The target is the tail terminator from Leucobacter: MEAYEFINVEHELIAVVKAQARVAASVKVDSDRHAEFVQVTRVGGTAGMVTDRPMVTFYAWGPTDRKAHDLAALVRRRVHSLSRLGEVPVYRVIEVGGLARAPDPVDGSPRYQFTVELRLRGMQAT

The starting nanobody, numbered sequentially rather than by an antibody scheme, is: QVQLVESGGGLVQAGGSLRLSCAASGSIANALLVGWYRQAPGKQRELVAAIDSDGSLHYADSVKGRFTLSRDNAKNTVYLQMNSLKPEDTAVYYCNVQLRRQYWGQGTQVTVSS

Predicted complex (target, then binder):
């Protein structure tokens, strides 16, 4: 029985956000973050032998509520359109938490969030 | 790196006025947003007033008609004129400038006594 390994979902989704929304993105948020910025956080999910089911929350900041909302909506649309992530197929994208206003608890900055569960194929380990 | 230096805070009696200033070490003419936030003890920081890149003004409902935001791009300075001050306006006021990155001032204390 061959072992399977899973991609780093946060890293690959950060690359998608940077390419598709053309904004800075990271797993961590610093006080000097870009004005338009997306945090990608794996908040859970399960895995089978050959399938990963990460649950991922996206937080989108903008200078205004409208701009934060529009960035979150753009990222949400791109994530729901994924057929591949890195080198693996995306079998499904399931919305676990809809688009919601979630001001930054540290500084009150405008921020919107959403949460998805992805269904991804693993890769065979050598 | 842009530094923001706030001034004009202090103690004032209810009904009084203060004018806050925020001097930026670099140009703010092309900022996506310039404005002021405030944070009272035990509360989340909240927007008070801002000017966005379109020139639109945004005020918290609690300060409309009493506070006036302005800026002087030649001096890279943002102003908050605060009139008819109330004890509930007591907070640390922070200057915020959003260029490519966001910047915050150190905060200036405003205390309104009854």
């Amino acid at each position: 029985m061959e072992a399977y390994e899973f991609i780093n979902v946060e890293h690959e989704l950060i690359a998608v956000v940077k390419a598709q929304a053309r904004v800075a993105a990271s797993v961590k948020v610093d006080s000097d973050r870009h004005a338009e910025f997306v945090q990608v956080t794996r908040v859970g999910g399960t895995a089978g032998m050959v399938t990963d089911r990460p649950m991922v929350t996206f937080y989108a900041w903008g200078p205004t509520d409208r701009k934060a909302h529009d960035l979150a909506a753009l990222v949400r649309r791109r994530v729901h359109s994924l057929s591949r992530l890195g080198e693996v197929p995306v079998y499904r994208v399931i919305e676990v938490g809809g688009l919601a206003r979630a001001p930054d608890p540290v500084d009150g900055s405008p921020r919107y969030q959403f949460t998805v569960e992805l269904r991804l194929r693993g890769m065979q380990a050598t | 790196q842009v530094q923001l230096v706030e001034s004009g805070g202090g103690l004032v009696q209810a009904g009084g006025s203060l004018r806050l200033s925020c001097a930026a070490s670099g140009s703010i003419a092309n900022a996506l947003l310039v404005g002021w936030y405030r944070q009272a003890p035990g509360k989340q920081r909240e927007l008070v007033a801002a000017i966005d890149s379109d020139g639109s003004l945004h005020y918290a409902d609690s300060v409309k008609g009493r506070f006036t935001l302005s800026r002087d791009n030649a001096k890279n300075t943002v102003y908050l004129q605060m009139n008819s001050l109330k004890p509930e306006d007591t907070a640390v006021y922070y200057c915020n400038v959003q260029l490519r990155r966001q910047y915050w001032g150190q905060g200036t204390q405003v205390t309104v006594s009854s």

Every structure and binding outcome described here comes from computation, not from experiment.

With L32G, L33I and L99Y introduced, the predicted affinity of the binder falls sharply. In the parent, at this point the starting design, Leu32 and Leu33 of CDR1 rest against target Pro63, while Leu99 of CDR3 grazes target Ala35. The candidate cannot be placed reliably, so lost packing around the proline is only one possible cause.

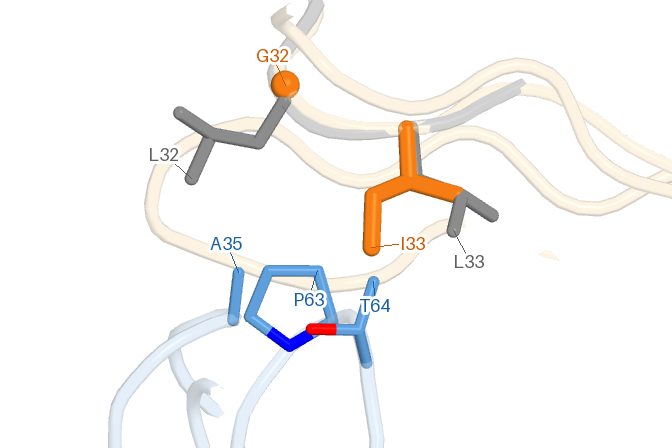
L32G and L33I laid onto the parent's pose near target Ala35, Pro63 and Thr64, with old side chains gray, new ones orange and target residues blue. Throughout, dashed lines are the polar contacts of just the one model drawn; a bond that most other predictions lack is treated as absent in the text.

The R100F and R101E variant is expected to be far less able to bind, and no dependable pose emerges. Both parent arginines lie against target His34, and binder Arg101 also hydrogen bonds to that histidine and to the backbone of target Asp32. A glutamate so near the aspartate may be repelled.

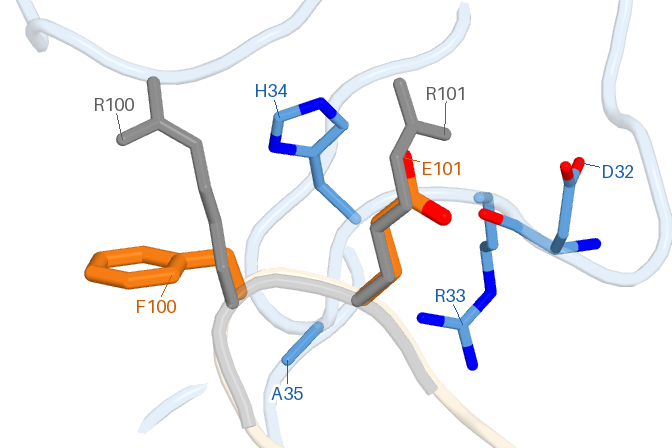
R100F and R101E laid onto the parent's pose beside target Asp32, Arg33, His34 and Ala35.

For D52E with R100L, predicted binding stays about level, and neither substitution is kept. In CDR2, Glu52 turns a marginal touch on target Thr64 into packing and forms a salt bridge with target Lys67, without evident net benefit. Binder Leu100 retains the contact with target His34 and the backbone hydrogen bond to target Ala35, so neither requires arginine.

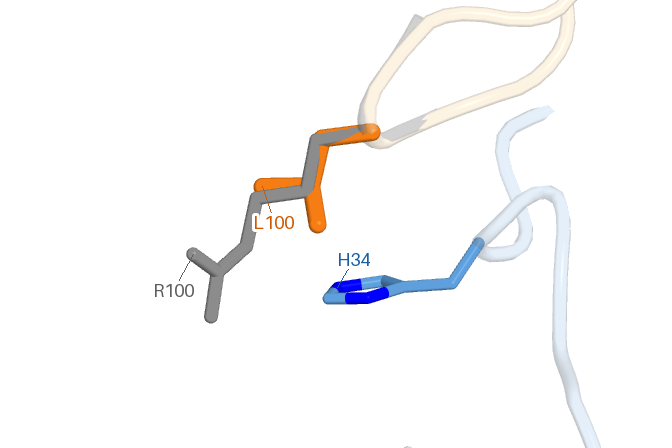
R100L beside target His34.

Once L33N and R100E are introduced, computed affinity drops steeply and the binder's placement becomes uncertain. Asparagine puts a polar amide where leucine meets target Pro63, while glutamate reverses the charge beside target His34. Either could be responsible.

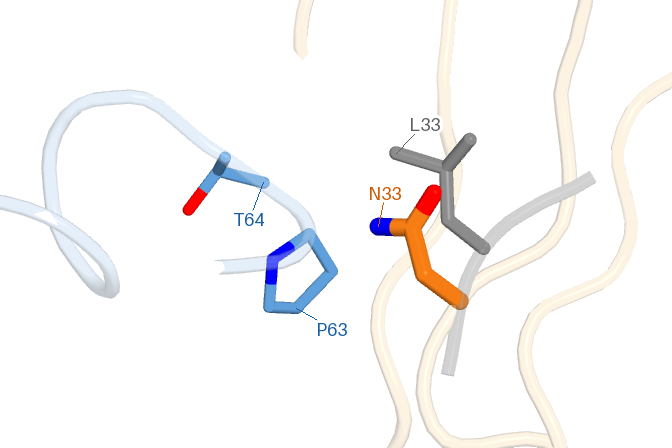
L33N beside target Pro63 and Thr64.

The N30D and Q102I variant is predicted to bind better, and it becomes the parent. Binder Gln102 hydrogen bonds through its side chain to target Arg33, Asp107 and the Ser31 backbone. Isoleucine gives up those bonds, keeps the backbone pairing and packing with Arg33, and adds contact with target Ala35. Nonpolar packing may be worth more here than polar bonds that compete with water. Binder residue 30 has no persistent contact in either form, although N30D could still contribute.

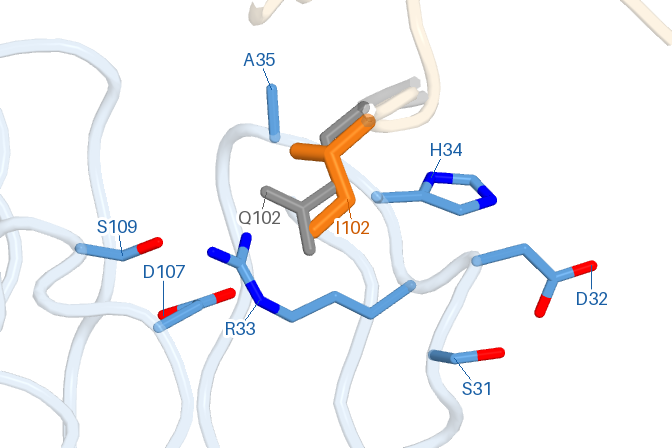
Q102I among target Ser31, Arg33, Ala35 and Asp107.

For L32F with I102L, modelled binding moves far downward, leaving no trustworthy pose. Phenylalanine may be too bulky beside target Pro63, and leucine, which branches farther from the backbone than isoleucine, may fit target Arg33 and Ala35 less well.

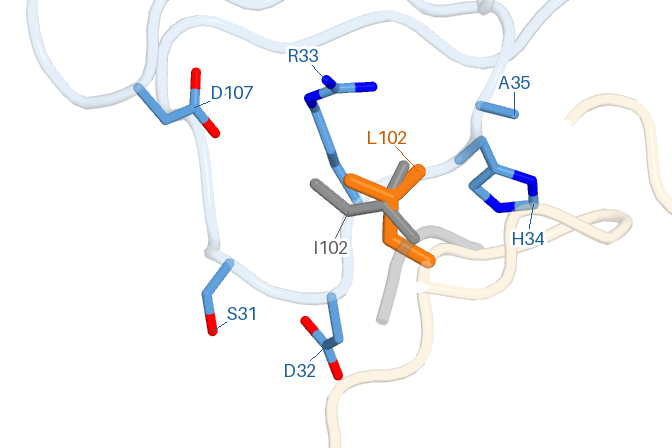
I102L near target Arg33, Ala35 and Asp107.

With L32F and L33F in place, predicted affinity falls a long way. Both binder leucines that touch target Pro63 become aromatic, and the complex is no longer modelled with confidence. Aromatic rings often stack well on proline, but this site may lack room for two.

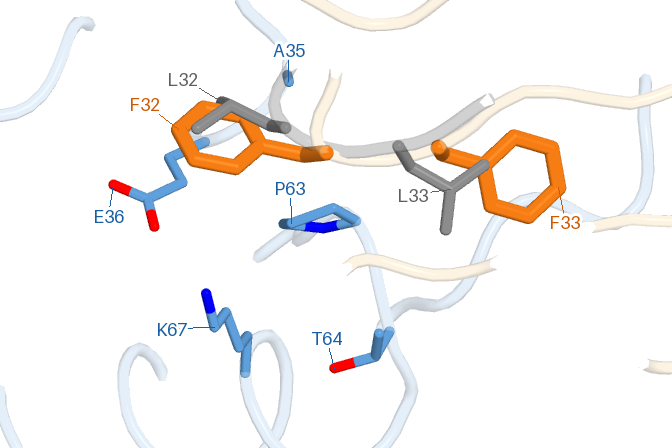
L32F and L33F near target Ala35, Pro63 and Thr64.

The L32D and R101K variant is expected to bind much more weakly, and its position is unresolved. Aspartate brings a charge to the nonpolar contact with target Pro63. Lysine preserves the charge of binder Arg101, which in this parent also forms a salt bridge with target Asp32, but offers fewer hydrogen bond donors. The aspartate is chemically the likelier cause.

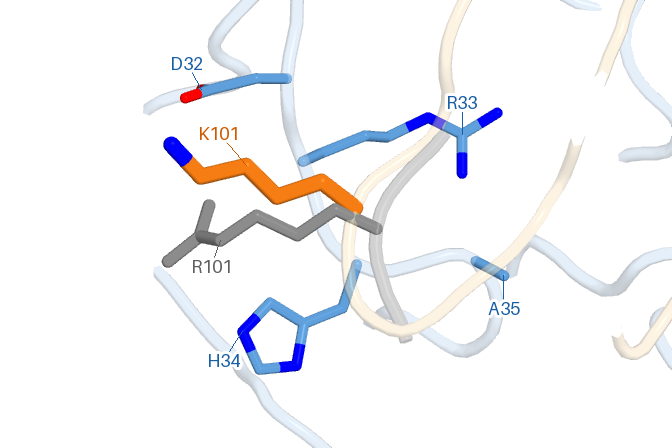
R101K laid onto the parent's pose beside target Asp32, Arg33 and His34.

For L32V with I102T, the predicted direction is steeply downward, and no reliable contacts can be read. Valine shortens the side chain reaching target Pro63. Threonine keeps the branching of isoleucine but is smaller and more polar beside target Arg33 and Ala35, so both patches may lose packing.

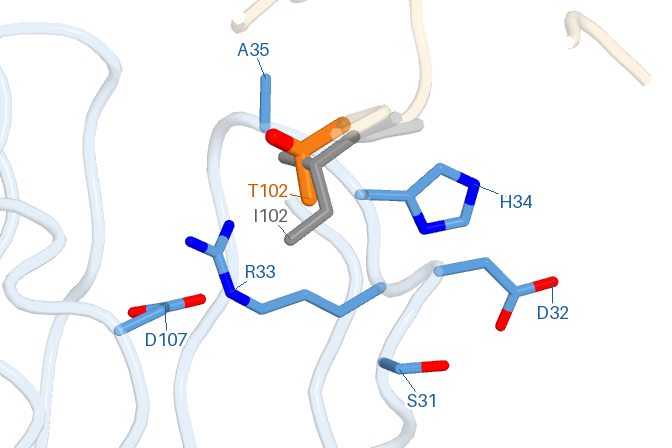
I102T near target Arg33, Ala35 and Asp107.

When L32F and R101H are introduced, computed affinity declines greatly and the pose is in doubt. Histidine is shorter than arginine and mostly neutral, so it probably cannot sustain the salt bridge to target Asp32. Phenylalanine may again crowd target Pro63.

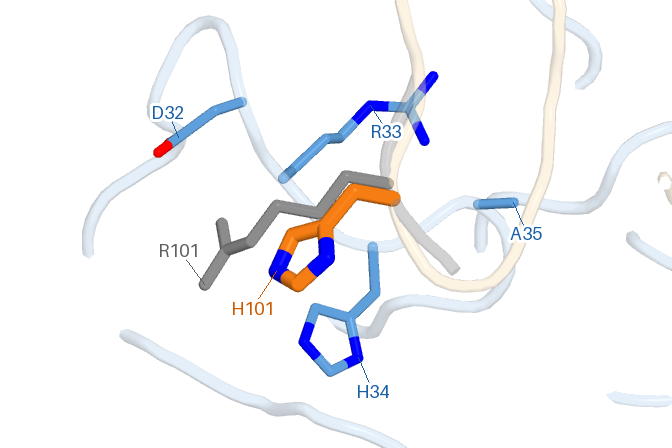
R101H beside target Asp32, Arg33 and His34.

The L32I and R101I variant is predicted to leave the nanobody far less able to bind. Binder Ile32 still meets target Pro63 and also reaches target Ala35. Binder Ile101 lies against target Asp32 and His34, but the arginine's salt bridge, hydrogen bonds and contact with target Arg33 are gone. Nonpolar contact seems a poor replacement for these, although L32I may share the blame.

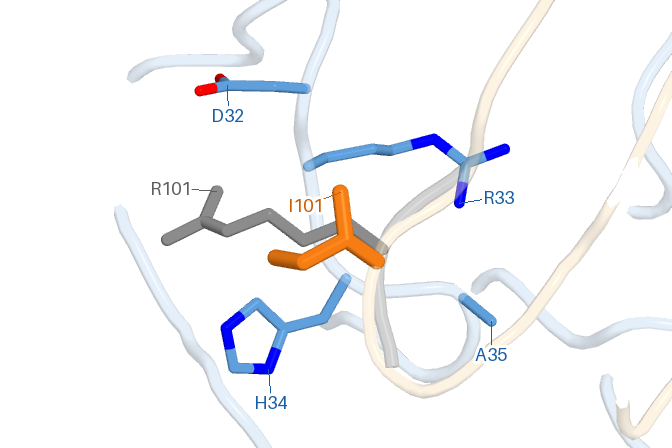
R101I beside target Asp32, Arg33 and His34.

For L57Y, Q98N and R101K together, predicted binding moves upward, and all three pass into the new parent. Binder residue 57 makes no lasting contact before or after, and Asn98 touches target Ala35 and Pro63 as the glutamine does. Binder Lys101 keeps the salt bridge to target Asp32 and the packing against Arg33 and His34, but loses the hydrogen bonds to His34 and the Asp32 backbone. These contacts do not explain the gain, though they suggest that lysine is tolerated.

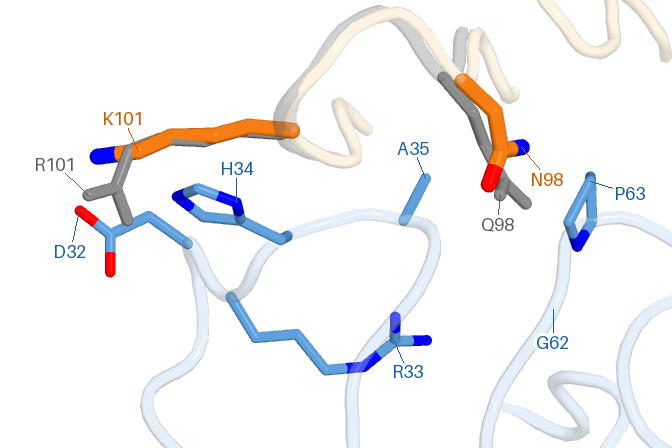
Q98N and R101K near target Asp32, His34, Ala35 and Pro63.

With D52E and L99P introduced, modelled affinity falls heavily and no convincing pose remains. In the parent, Asp52 only brushes target Thr64, and Leu99 only brushes target Ala35. Since D52E is tolerated in an earlier candidate, suspicion rests on the proline, which could distort the CDR3 backbone next to the stretch that pairs with the target.

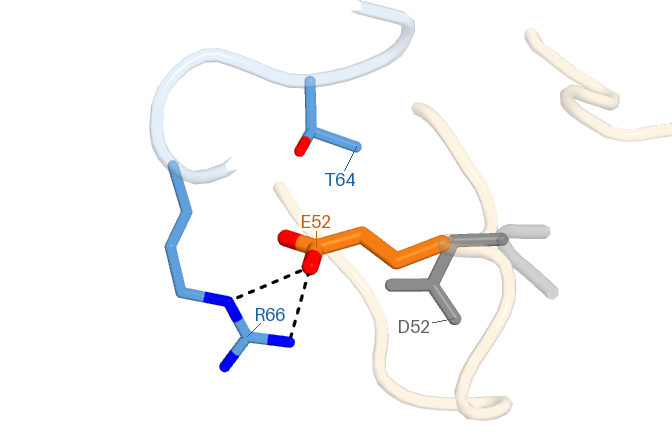
D52E near target Thr64 and Arg66.

The S56E and K101R variant is expected to be better able to bind, and it is carried forward as the parent. The restored arginine keeps the salt bridge to target Asp32 and regains the hydrogen bonds to target His34 and the Asp32 backbone, which plausibly helps. Binder residue 56 has no stable contact either way, but binder Asp52 now settles against target Thr64, so CDR2 may contribute too.

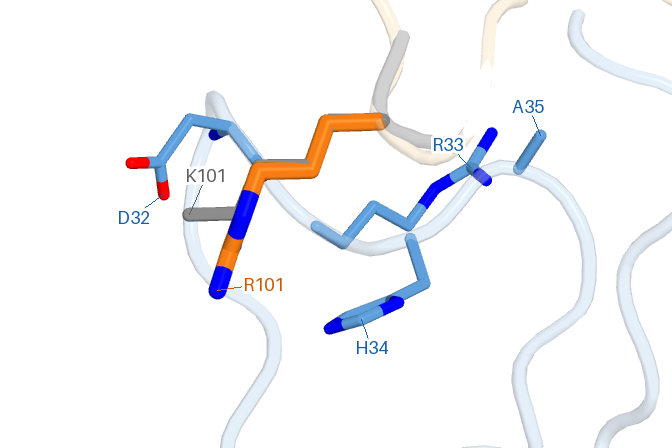
K101R beside target Asp32, Arg33 and His34.

For L33F with I102L, computed binding turns sharply downward, and the binder cannot be positioned with confidence. Extra bulk at target Pro63 and altered branching at target Arg33 and Ala35 are both plausible causes.

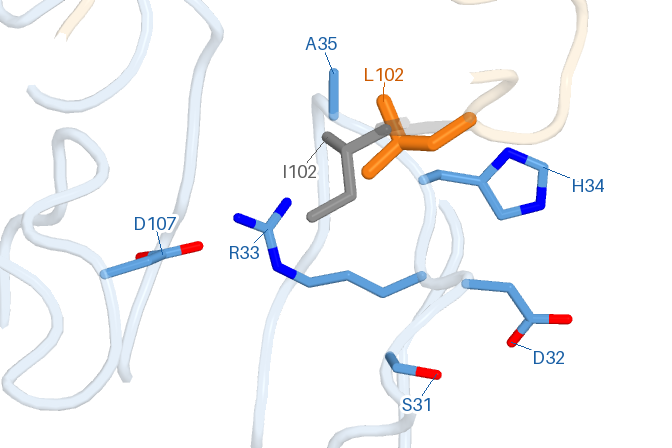
I102L near target Arg33, His34 and Ala35.

With R101K and I102L introduced, predicted affinity drops markedly, again without a credible pose. Lysine probably forfeits arginine's hydrogen bonds to target His34 and the Asp32 backbone. Because it is present in an earlier parent, however, the size of the loss points toward binder Leu102 or the combination.

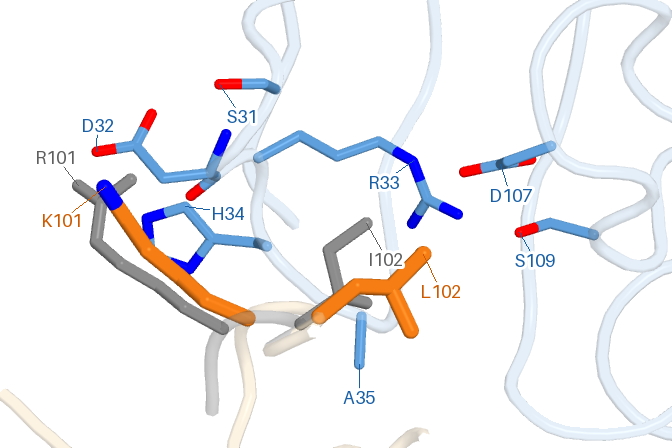
R101K and I102L laid onto the parent's pose near target Asp32, Arg33, His34 and Ala35.

The R100Q and I102L variant is predicted to be much less able to bind. Binder Gln100 preserves the arginine's contacts with target His34 and Ala35. Binder Leu102 holds its backbone hydrogen bond to target Arg33 but no longer nestles against Arg33 or Ala35. Elsewhere, binder Tyr37 parts from target Gly108, binder Asp52 leaves target Thr64, and binder Arg101 loses its salt bridge to target Asp32. A poor fit at position 102 may loosen the wider interface, though R100Q cannot be excluded.

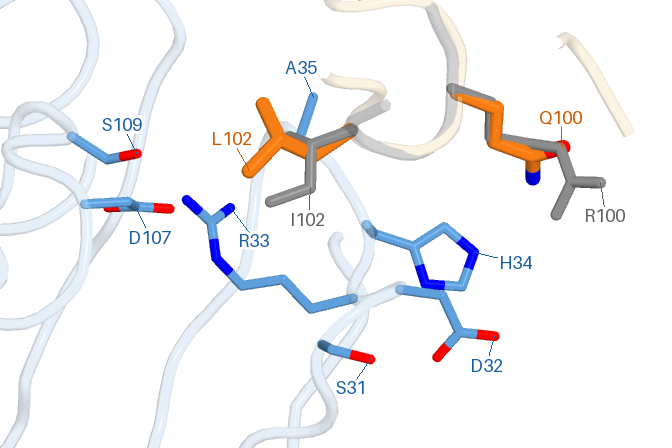
R100Q and I102L near target Asp32, Arg33, His34 and Ala35.

The best design overall carries N30D, S56E, L57Y, Q98N and Q102I. It is predicted to bind far better than the starting nanobody, through an interface modelled with moderate confidence.

Its sequence is: QVQLVESGGGLVQAGGSLRLSCAASGSIADALLVGWYRQAPGKQRELVAAIDSDGEYHYADSVKGRFTLSRDNAKNTVYLQMNSLKPEDTAVYYCNVNLRRIYWGQGTQVTVSS

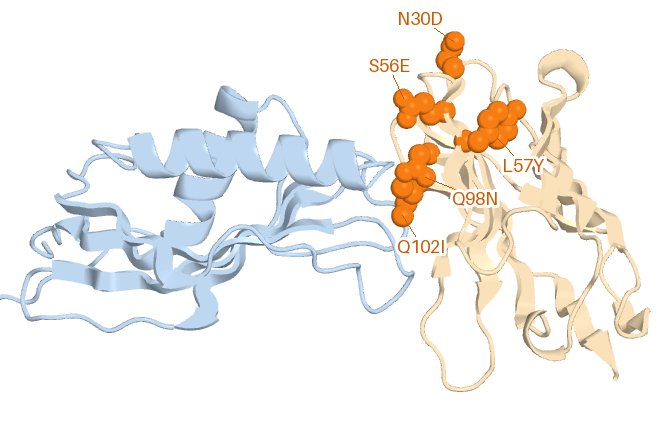
The whole final complex, with the target pale blue, the binder pale orange and side chains that differ from the start as orange spheres.

The predictions favor a binder whose CDR3 runs along the target loop from Asp32 to Ala35, with backbone hydrogen bonds from binder positions 100 and 102. Position 101 appears to need a long, positively charged side chain for target Asp32, with arginine offering more hydrogen bonds than lysine. Isoleucine is favored at 102, against target Arg33 and Ala35. Position 100 accepts leucine as well as arginine, and either asparagine or glutamine at 98 spans target Ala35 and Pro63.

Outside CDR3, the predictions favor leucines at binder positions 32 and 33, against target Pro63. In CDR2, Asp52 meets target Thr64 and Asp54 forms a salt bridge with target Arg66. From the framework, Tyr37 contacts target Gly108, while Arg45 and Trp104 lie against target Asp107.

Large predicted losses accompany replacement of either CDR1 leucine, proline or tyrosine at binder position 99, phenylalanine, glutamate or glutamine at 100, loss of the positive charge at 101, and leucine or threonine at 102. No substitution is tested alone, so the firmest advice rests on the recurring patterns: avoid disturbing binder Leu32, Leu33, Ile102 and the charge at 101.